# Shaping a minibinder for ribosome maturation factor RimM

An aspartate stands out on the strands of this RimM site, a negative charge among tyrosine, leucine and valine side chains, with proline-bearing loops nearby.

Target sequence: MTLPDCAAVGRIRRPHGVRGELLLEALTDEPGAIFAPGRRVFQGTPDGALWLDPRTRQPRTLEVKALRPVKDGFLLTLVEIADRTEAEKWNGRCLLVPVEELSEPDDGEVFAHELVGMQLVDADSAAEIGEVVEFYELPQGLLLDFRTPQGRVASLPFVDEFVEDVDREARTIRVRLPDGLLET

The starting design is a helical minibinder of 69 residues: RFLLPEEERKEFLKQFDELEKEAKGDKLMSEFVKAVKEAFKKSGGDSDKEKKYRRHFHALYFLFKARNR

Backbone model:
Amino acid sequence: MTLPDCAAVGRIRRPHGVRGELLLEALTDEPGAIFAPGRRVFQGTPDGALWLDPRTRQPRTLEVKALRPVKDGFLLTLVEIADRTEAEKWNGRCLLVPVEELSEPDDGEVFAHELVGMQLVDADSAAEIGEVVEFYELPQGLLLDFRTPQGRVASLPFVDEFVEDVDREARTIRVRLPDGLLET
Amino acid sequence: RFLLPEEERKEFLKQFDELEKEAKGDKLMSEFVKAVKEAFKKSGGDSDKEKKYRRHFHALYFLFKARNR
């Protein structure tokens, strides 16, 4: 199974009305281009990862029907979501698109979504620490969730104290973990 | 012996409060801790979200220690 490399472009805040409209928080500066009628988008988890159906292990796409601005964001209509009962299941979920459909970053910058899938390695030894599986964006900075080879999920603030560098070409993040972070 | 879920939640909130207090002279840390604490409080007992925010608290604790060596 080949999964697309996706980025979160919107977050559903709550249903609007009884016809399945969704109040969308745009996570892109081009929501009109991304959420154009007829475009297909992927269902994401609330944390911005691609959602996979646990039974089929396939991603889910939905078709954009309409997007219109309102004072608190945008009202999004998806073809597959036609009533409030279905819309209520979408509270907090993200919508994703393949990264190839987004603008390139400026030179020397890395989009937060690019960090997902990168390998964390020890800055000194190059030993594998884990793979970034999610990010959590706060006004103050990013928190990365990563999975160790043993399957444990842990978190790391994406700050200079811990992050030595990011190599986009090698898909690696060199870090200096404090003693005890992975112990519990 | 296990704490009841409500007691565990209250105990964890105390840990947030203590870290926030200790980080008072560090604006970045204080704001980070406050943001994660508020997200935890808003999770309303959703065990999956609370498990995530416990991991985030753990990570912030070690950031605090690294910044205050």

Its helix 2 meets the target around L138 and Q140, while helix 3 runs from the aspartate, D145, past P157 to E161 and F162. All structures and binding changes here are computed predictions, unconfirmed by measurement. Each variant is built on and compared with the template, meaning the best design so far.

## 1. F32M

Binder F32, in helix 2, rests against target L138, Q140, G141 and L143. I need a binder at least as good as the template. Does F32M clear that bar?

Prediction: Yes, it surpasses it and becomes the template. M32 keeps only the L138 contact, but binder A35 now meets target P139, and binder V36 meets L138. The slimmer, flexible methionine may let its neighbours settle closer.

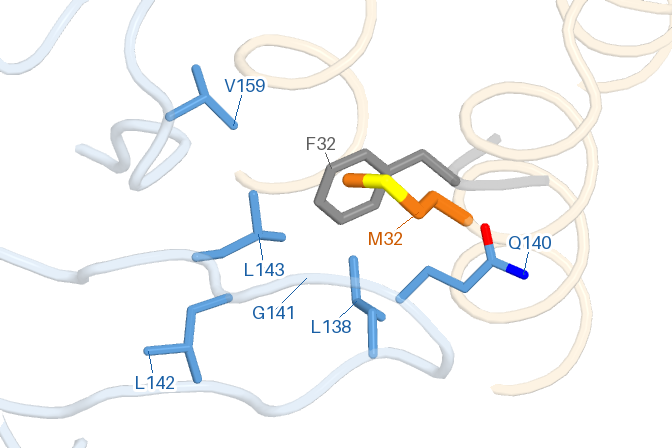
F32M is shown near target L138, Q140 and L143, with the old side chain gray, the new one orange and target residues blue. Only one of the repeated predictions is pictured each time, with dashes for its possible hydrogen bonds; the text goes by what most predictions agree on, which may be fewer bonds.

## 2. S47A/K52R

In helix 3, binder S47 has no lasting target contact, and K52 only grazes target D145. What is the expected binding outcome of S47A/K52R?

Prediction: Probably improved binding, and both edits are kept. A47 still has no partner. R52 forms salt bridges with target E134 and D145, hydrogen-bonds to the F135 backbone and lies against Y136, while binder R55 loses its D145 bridge. Arginine's broad, charged end plausibly suits this acidic and aromatic patch, though the edits are not tested separately.

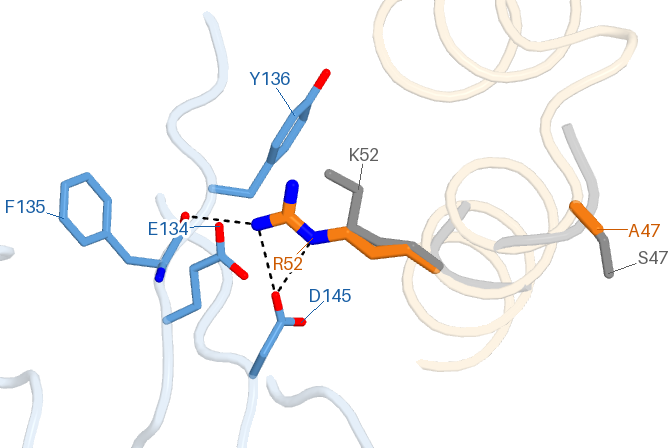
K52R and S47A are shown with target E134, F135, Y136 and D145.

## 3. L63W/R67Y

Late in helix 3, binder L63 nestles among target P157, V159, E161 and F162, and binder R67 forms a salt bridge with E161. What does L63W/R67Y do to binding?

Prediction: It weakens binding, so the template stays. W63 keeps leucine's partners except E161. Y67 touches E161 and F162 and hydrogen-bonds to the E161 backbone, but binder A66 loses F162, and binder D26 comes near the like-charged E161. Added bulk and the missing salt bridge may both contribute.

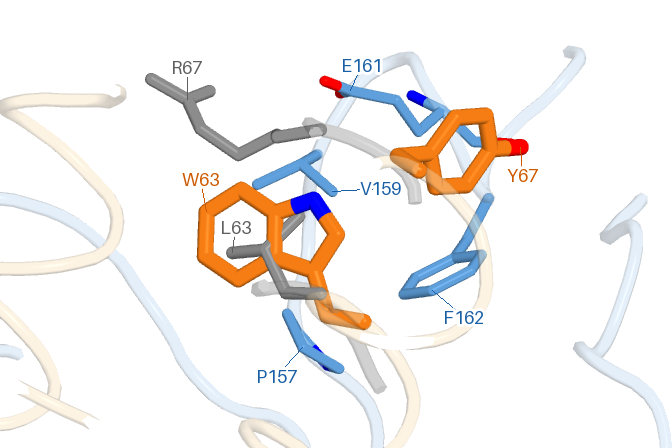
L63W/R67Y is shown with target P157, V159, E161 and F162.

## 4. R52I/R67M

Binder R52 pairs with target E134 and D145, and binder R67 with target E161. Is R52I/R67M at least as good as the template?

Prediction: No, it falls far short. The variant cannot be placed reliably on the target, so its contacts are unknown. Uncharged side chains cannot form salt bridges, which probably loosens both ends of helix 3.

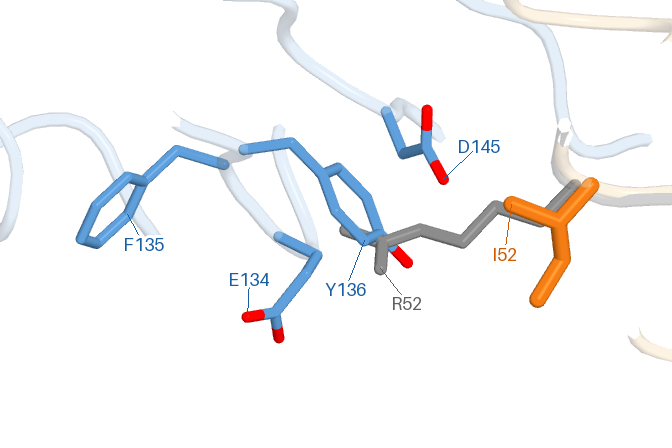
R52I is shown with target E134, F135, Y136 and D145.

## 5. R55N/A59S/L63M/A66Y

Along helix 3, R55 touches target V153 and A154, A59 meets target S155 and P157, and L63 and A66 share target F162. What outcome is expected from R55N/A59S/L63M/A66Y?

Prediction: Probably much diminished binding, with no dependable docked structure. Successive turns of the contact face change size or polarity together, which may spoil the fit, but no single edit can be blamed.

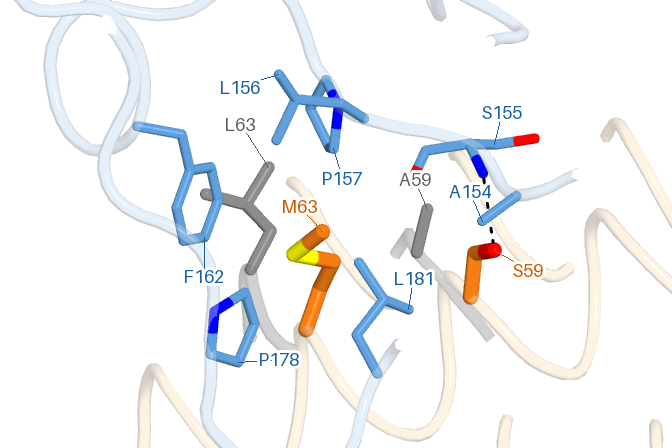
L63M and A59S are shown with target S155, P157 and F162.

## 6. V36S/A39L

In helix 2, binder V36 leans on target L138, and binder A39 brushes target Y136. What does V36S/A39L do to binding?

Prediction: It weakens binding. S36 and L39 only skim L138. Binder E31 and R52 gain hydrogen bonds to target Q140 and Y136 respectively, but R52 loses F135 and D145, and binder Y53 leaves Y136. Small, polar serine probably covers the target leucine poorly, and L39 does not appear to compensate.

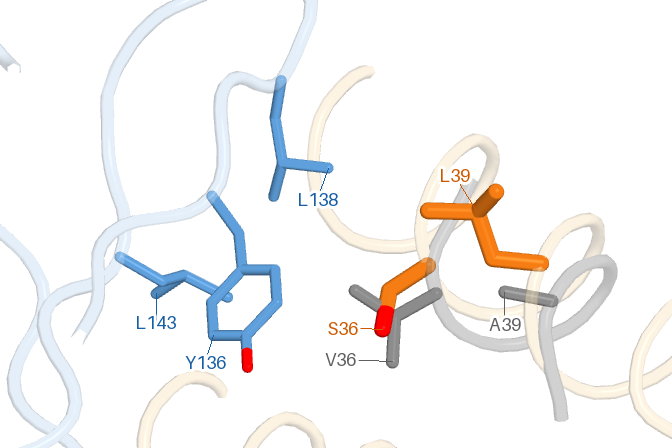
V36S/A39L is shown with target Y136, L138 and L143.

## 7. E8D/M32R/R52K/H56L

Binder E8 has no stable partner, M32 touches target L138, and R52 bridges target E134 and D145. Binder H56 lies against target Y136 and L143 and hydrogen-bonds to D145. Does E8D/M32R/R52K/H56L meet the template's standard?

Prediction: No, it misses by a wide margin, and its position on the target is uncertain. Leucine cannot supply histidine's hydrogen bond, and R32 would put a charge beside a hydrophobic residue. Either could matter, as could the return to lysine at 52.

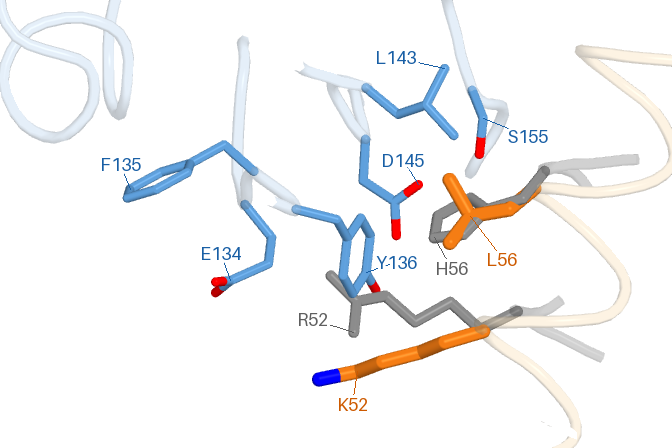
H56L and R52K are shown with target E134, Y136, L143 and D145.

## 8. F62R/L63F

Binder F62 covers target P178, G180 and L181, while binder L63 occupies the target patch between P157 and F162. What is the expected outcome of F62R/L63F?

Prediction: Probably a large loss of binding. No trustworthy complex emerges. Arginine would bring charge to a largely nonpolar loop, and a rigid ring may fit poorly in leucine's place.

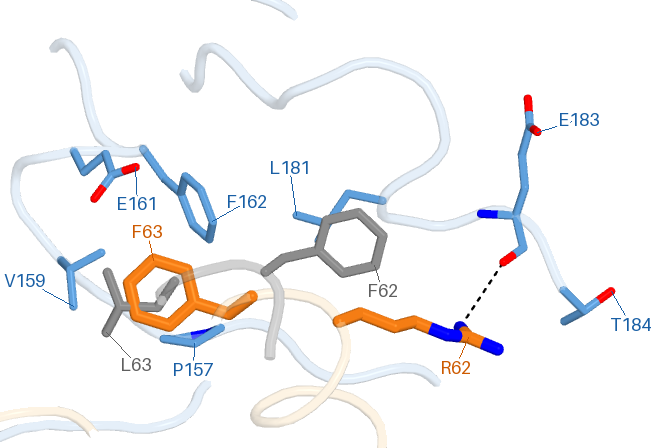
F62R/L63F is shown with target P157, V159, F162 and L181.

## 9. A35L/L60F/L63Y/R67G

Binder A35 touches target P139, and binder L60 grazes target L143. Binder L63 sits in the P157 patch, and R67 pairs with target E161. What does A35L/L60F/L63Y/R67G do to binding?

Prediction: It weakens binding greatly, leaving the docking unresolved. The larger side chains may crowd the interface, while glycine removes a salt bridge and tends to destabilize helices.

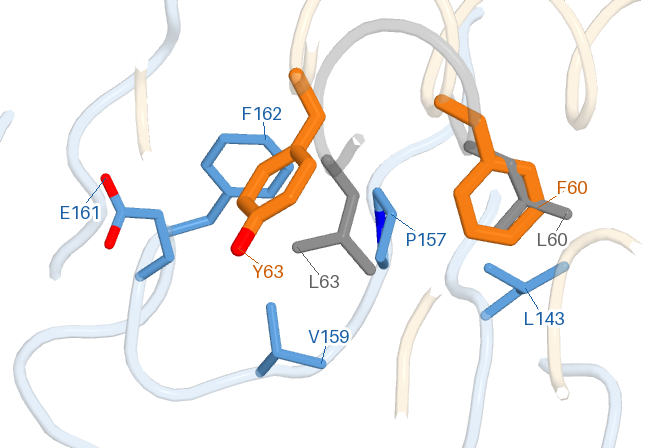
L63Y and L60F are shown with target L143, P157 and F162.

## 10. L63V

Binder L63 reaches target P157, V159, E161 and F162. I need to match the template or beat it. Does L63V do that?

Prediction: No, it falls far short. V63 keeps P157 and F162 and picks up target P178, but loses V159 and E161. Despite some new contacts elsewhere, binder F62 loses P178 and binder A35 loses P139. This lone edit suggests that hydrophobicity is not enough here: leucine's length and branching seem to matter.

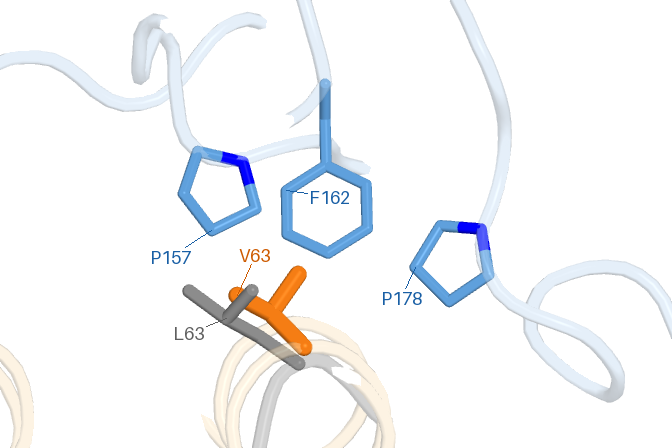
L63V is shown with target P157, F162 and P178, the old binder laid onto the new pose.

## 11. Q15K/L28Q/F62L/A66E

Binder Q15 has no lasting contact, and L28 touches target Q140. Binder F62 covers the target's P178 loop, and A66 meets target F162. What outcome is expected from Q15K/L28Q/F62L/A66E?

Prediction: Probably improved binding, and all four edits enter the template. Q28 adds a hydrogen bond to the Q140 backbone, L62 holds target P178 and L181, E66 lies along E161 and F162, and K15 remains free. Binder H58 moves its backbone hydrogen bond from target L181 to G180. The added bond and adjusted packing may help, but their shares are unknown.

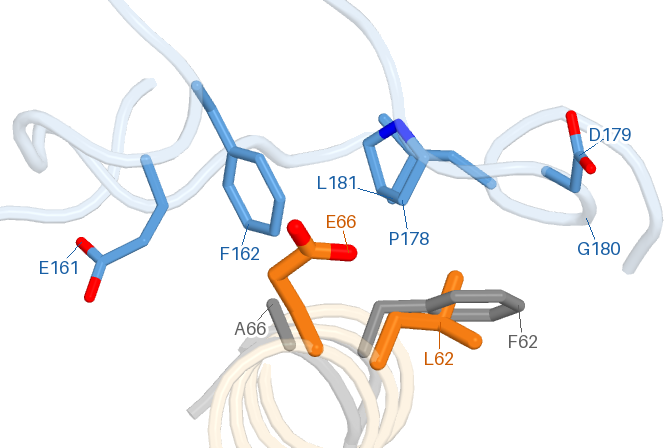
F62L and A66E are shown with target E161, F162, P178 and L181.

## 12. L62F/L63I

Binder L62 contacts target P178 and L181, and binder L63 still fills the P157 patch. What does L62F/L63I do to binding?

Prediction: It weakens binding sharply, with no reliable placement. Earlier templates accommodate F62, so suspicion falls on I63, although it is not isolated. Like valine, isoleucine branches next to the backbone, a shape that may suit this spot poorly.

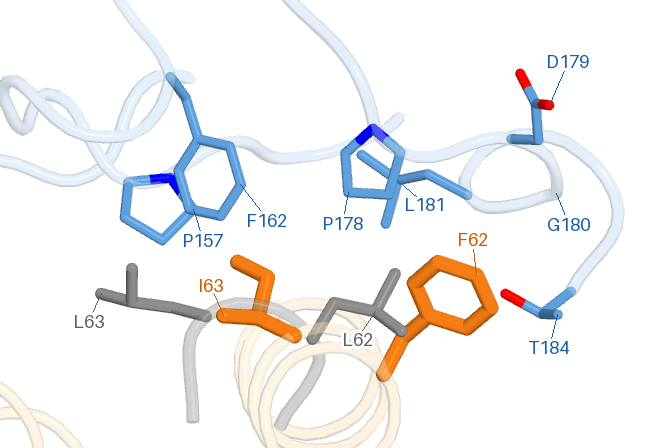
L62F/L63I is shown with target P157, F162, P178 and L181.

## 13. K10E/A35G/E50Y/F64Y

Binder A35 rests on target P139, whereas binder K10, E50 and F64 make no consistent target contact. Does K10E/A35G/E50Y/F64Y at least equal the template?

Prediction: Yes, it surpasses it and takes its place. G35 only brushes L138 and P139, and the other new residues gain no steady partner. Binder E31 gains P139, and M32 gains target G141. Binder R52 trades its F135 and D145 interactions for a hydrogen bond to Y136. Glycine may let helix 2 shift against the loop, but the contacts do not clearly explain the gain.

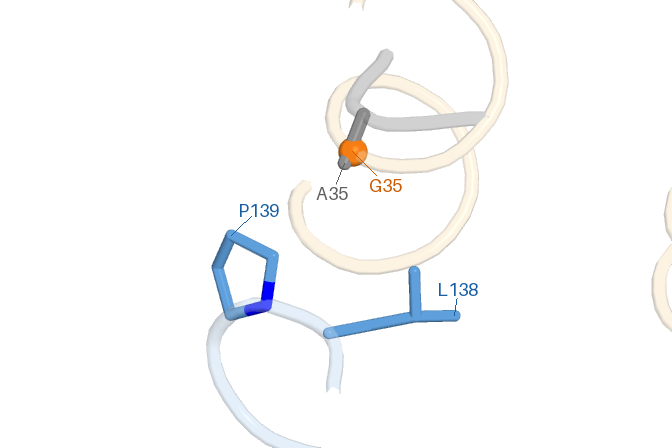
A35G is shown with target L138 and P139.

## 14. K27H/E31M/R55Y/A59I

Binder K27 grazes target Q140, and E31 touches target P139 and Q140. Binder R55 again bridges to target D145, and A59 sits against target S155 and P157. What is the expected outcome of K27H/E31M/R55Y/A59I?

Prediction: Probably much diminished binding, and no clear bound arrangement. Tyrosine gives up the salt bridge, and isoleucine may be too large for the space that alanine occupies.

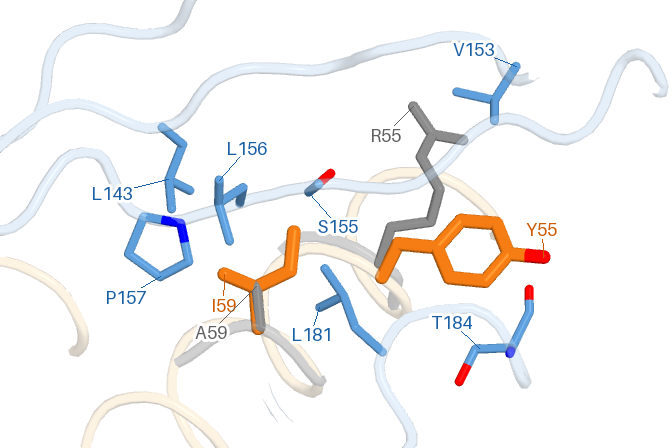
A59I and R55Y are shown with target V153, S155 and P157, the variant laid onto the template's pose.

## 15. K27I/E31S/R52M/L60I

Binder K27 and E31 face the target's Q140 loop, R52 hydrogen-bonds to target Y136, and L60 skims target L143 and P157. What does K27I/E31S/R52M/L60I do to binding?

Prediction: It weakens binding. S31 preserves the loop contacts, and I27 and I60 remain marginal. M52 leaves Y136 and only grazes target D145. That loss is the likeliest cause, though the other edits may contribute.

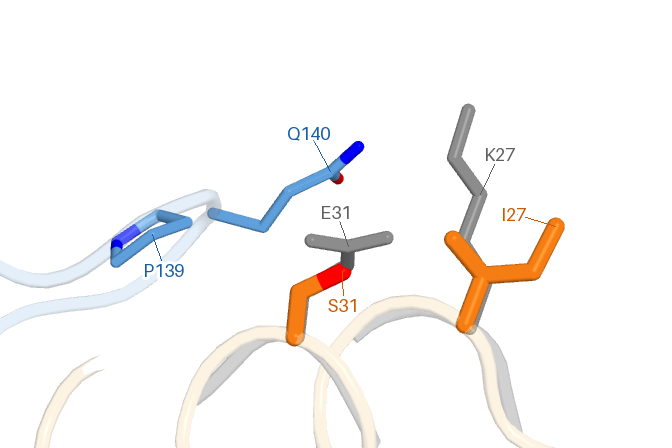
E31S and K27I are shown with target P139 and Q140.

## 16. G35P/R52E/A59R/E66A

Binder G35 lies near target P139, R52 holds target Y136, A59 meets target S155 and P157, and E66 touches target E161 and F162. Does G35P/R52E/A59R/E66A clear the bar set by the template?

Prediction: No, it falls far below, without a credible docked model. Proline may distort helix 2, glutamate at 52 would face acidic target residues, and arginine probably lacks room at 59.

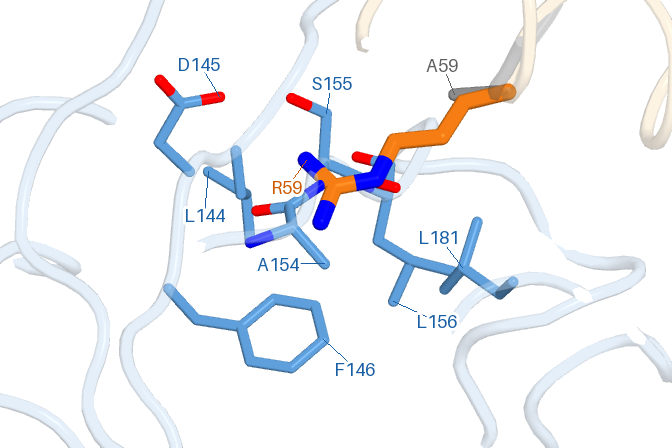
A59R is shown with target D145, S155 and L156, the variant laid onto the template's pose.

## 17. E31P/R52I/R55F/A59R

Binder E31 contacts the target's Q140 loop, while binder R52, R55 and A59 engage target Y136, D145 and S155 respectively. What outcome is expected from E31P/R52I/R55F/A59R?

Prediction: Probably far weaker binding, with contacts too uncertain to read. Removing both original arginines near D145, enlarging position 59 and putting proline in a helix are all plausible causes.

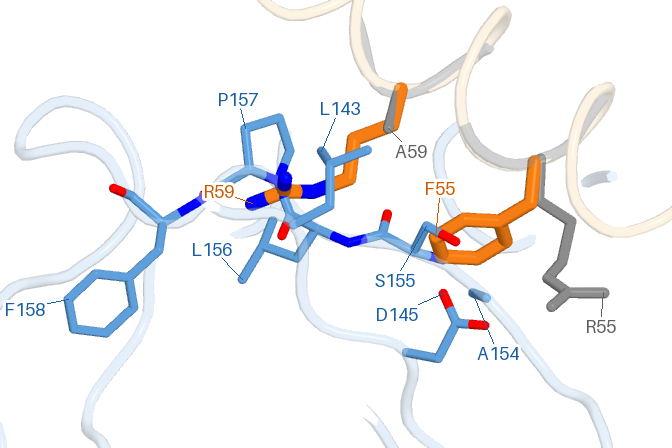
R55F and A59R are shown with target D145, S155 and P157, the variant laid onto the template's pose.

## 18. R55I/A59Y/L60M/R67N

Binder R55 and R67 form salt bridges with target D145 and E161 respectively. Binder A59 sits on target S155 and P157, and L60 lightly touches the target. What does R55I/A59Y/L60M/R67N do to binding?

Prediction: It weakens binding greatly, and no convincing complex results. Neither salt bridge can survive these edits, and a tyrosine ring at 59 may hold the helix away from the target strand.

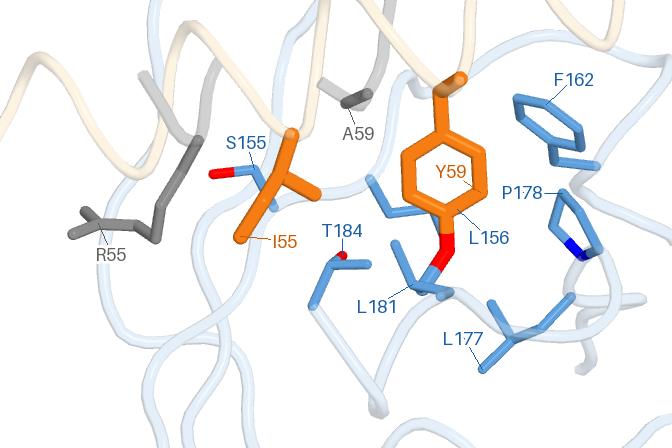
A59Y and R55I are shown with target S155, L156 and L181.

## What does this target want from a binder?

The best design is variant 13, which carries the edits of variants 1, 2 and 11 and is predicted to bind far better than the start.

Final sequence: RFLLPEEEREEFLKKFDELEKEAKGDKQMSEMVKGVKEAFKKSGGDADKYKRYRRHFHALYLLYKERNR

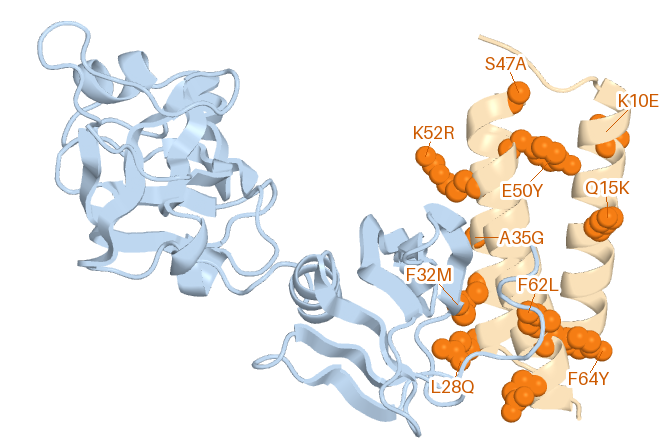
The final complex is shown with the target pale blue, the binder pale orange and side chains that differ from the start as orange spheres.

The predictions favor an interface carried mainly by binder helix 3, with a snug nonpolar middle between polar ends. Around target Y136 and D145, they favor arginines at binder positions 52 and 55 and a hydrogen-bonding histidine at 56. At the other end, binder R67 complements target E161.

In between, they favor a small alanine at 59 against target S155 and P157, with binder H58 and a hydrophobic residue such as L62 on the target's P178 to L181 loop. Leucine at 63 is the best-supported preference on this helix, since every variant replacing it fares worse, including the lone change to valine.

On helix 2, the predictions favor flexible M32 and nonpolar V36 over target L138, with binder Q28 bonding to the target's Q140 backbone and a small residue at 35. They disfavor bulk at 59, other shapes at 63, loss of the interface arginines and proline within helix 2. Most of these preferences come from combined edits, so they are less certain for any one position.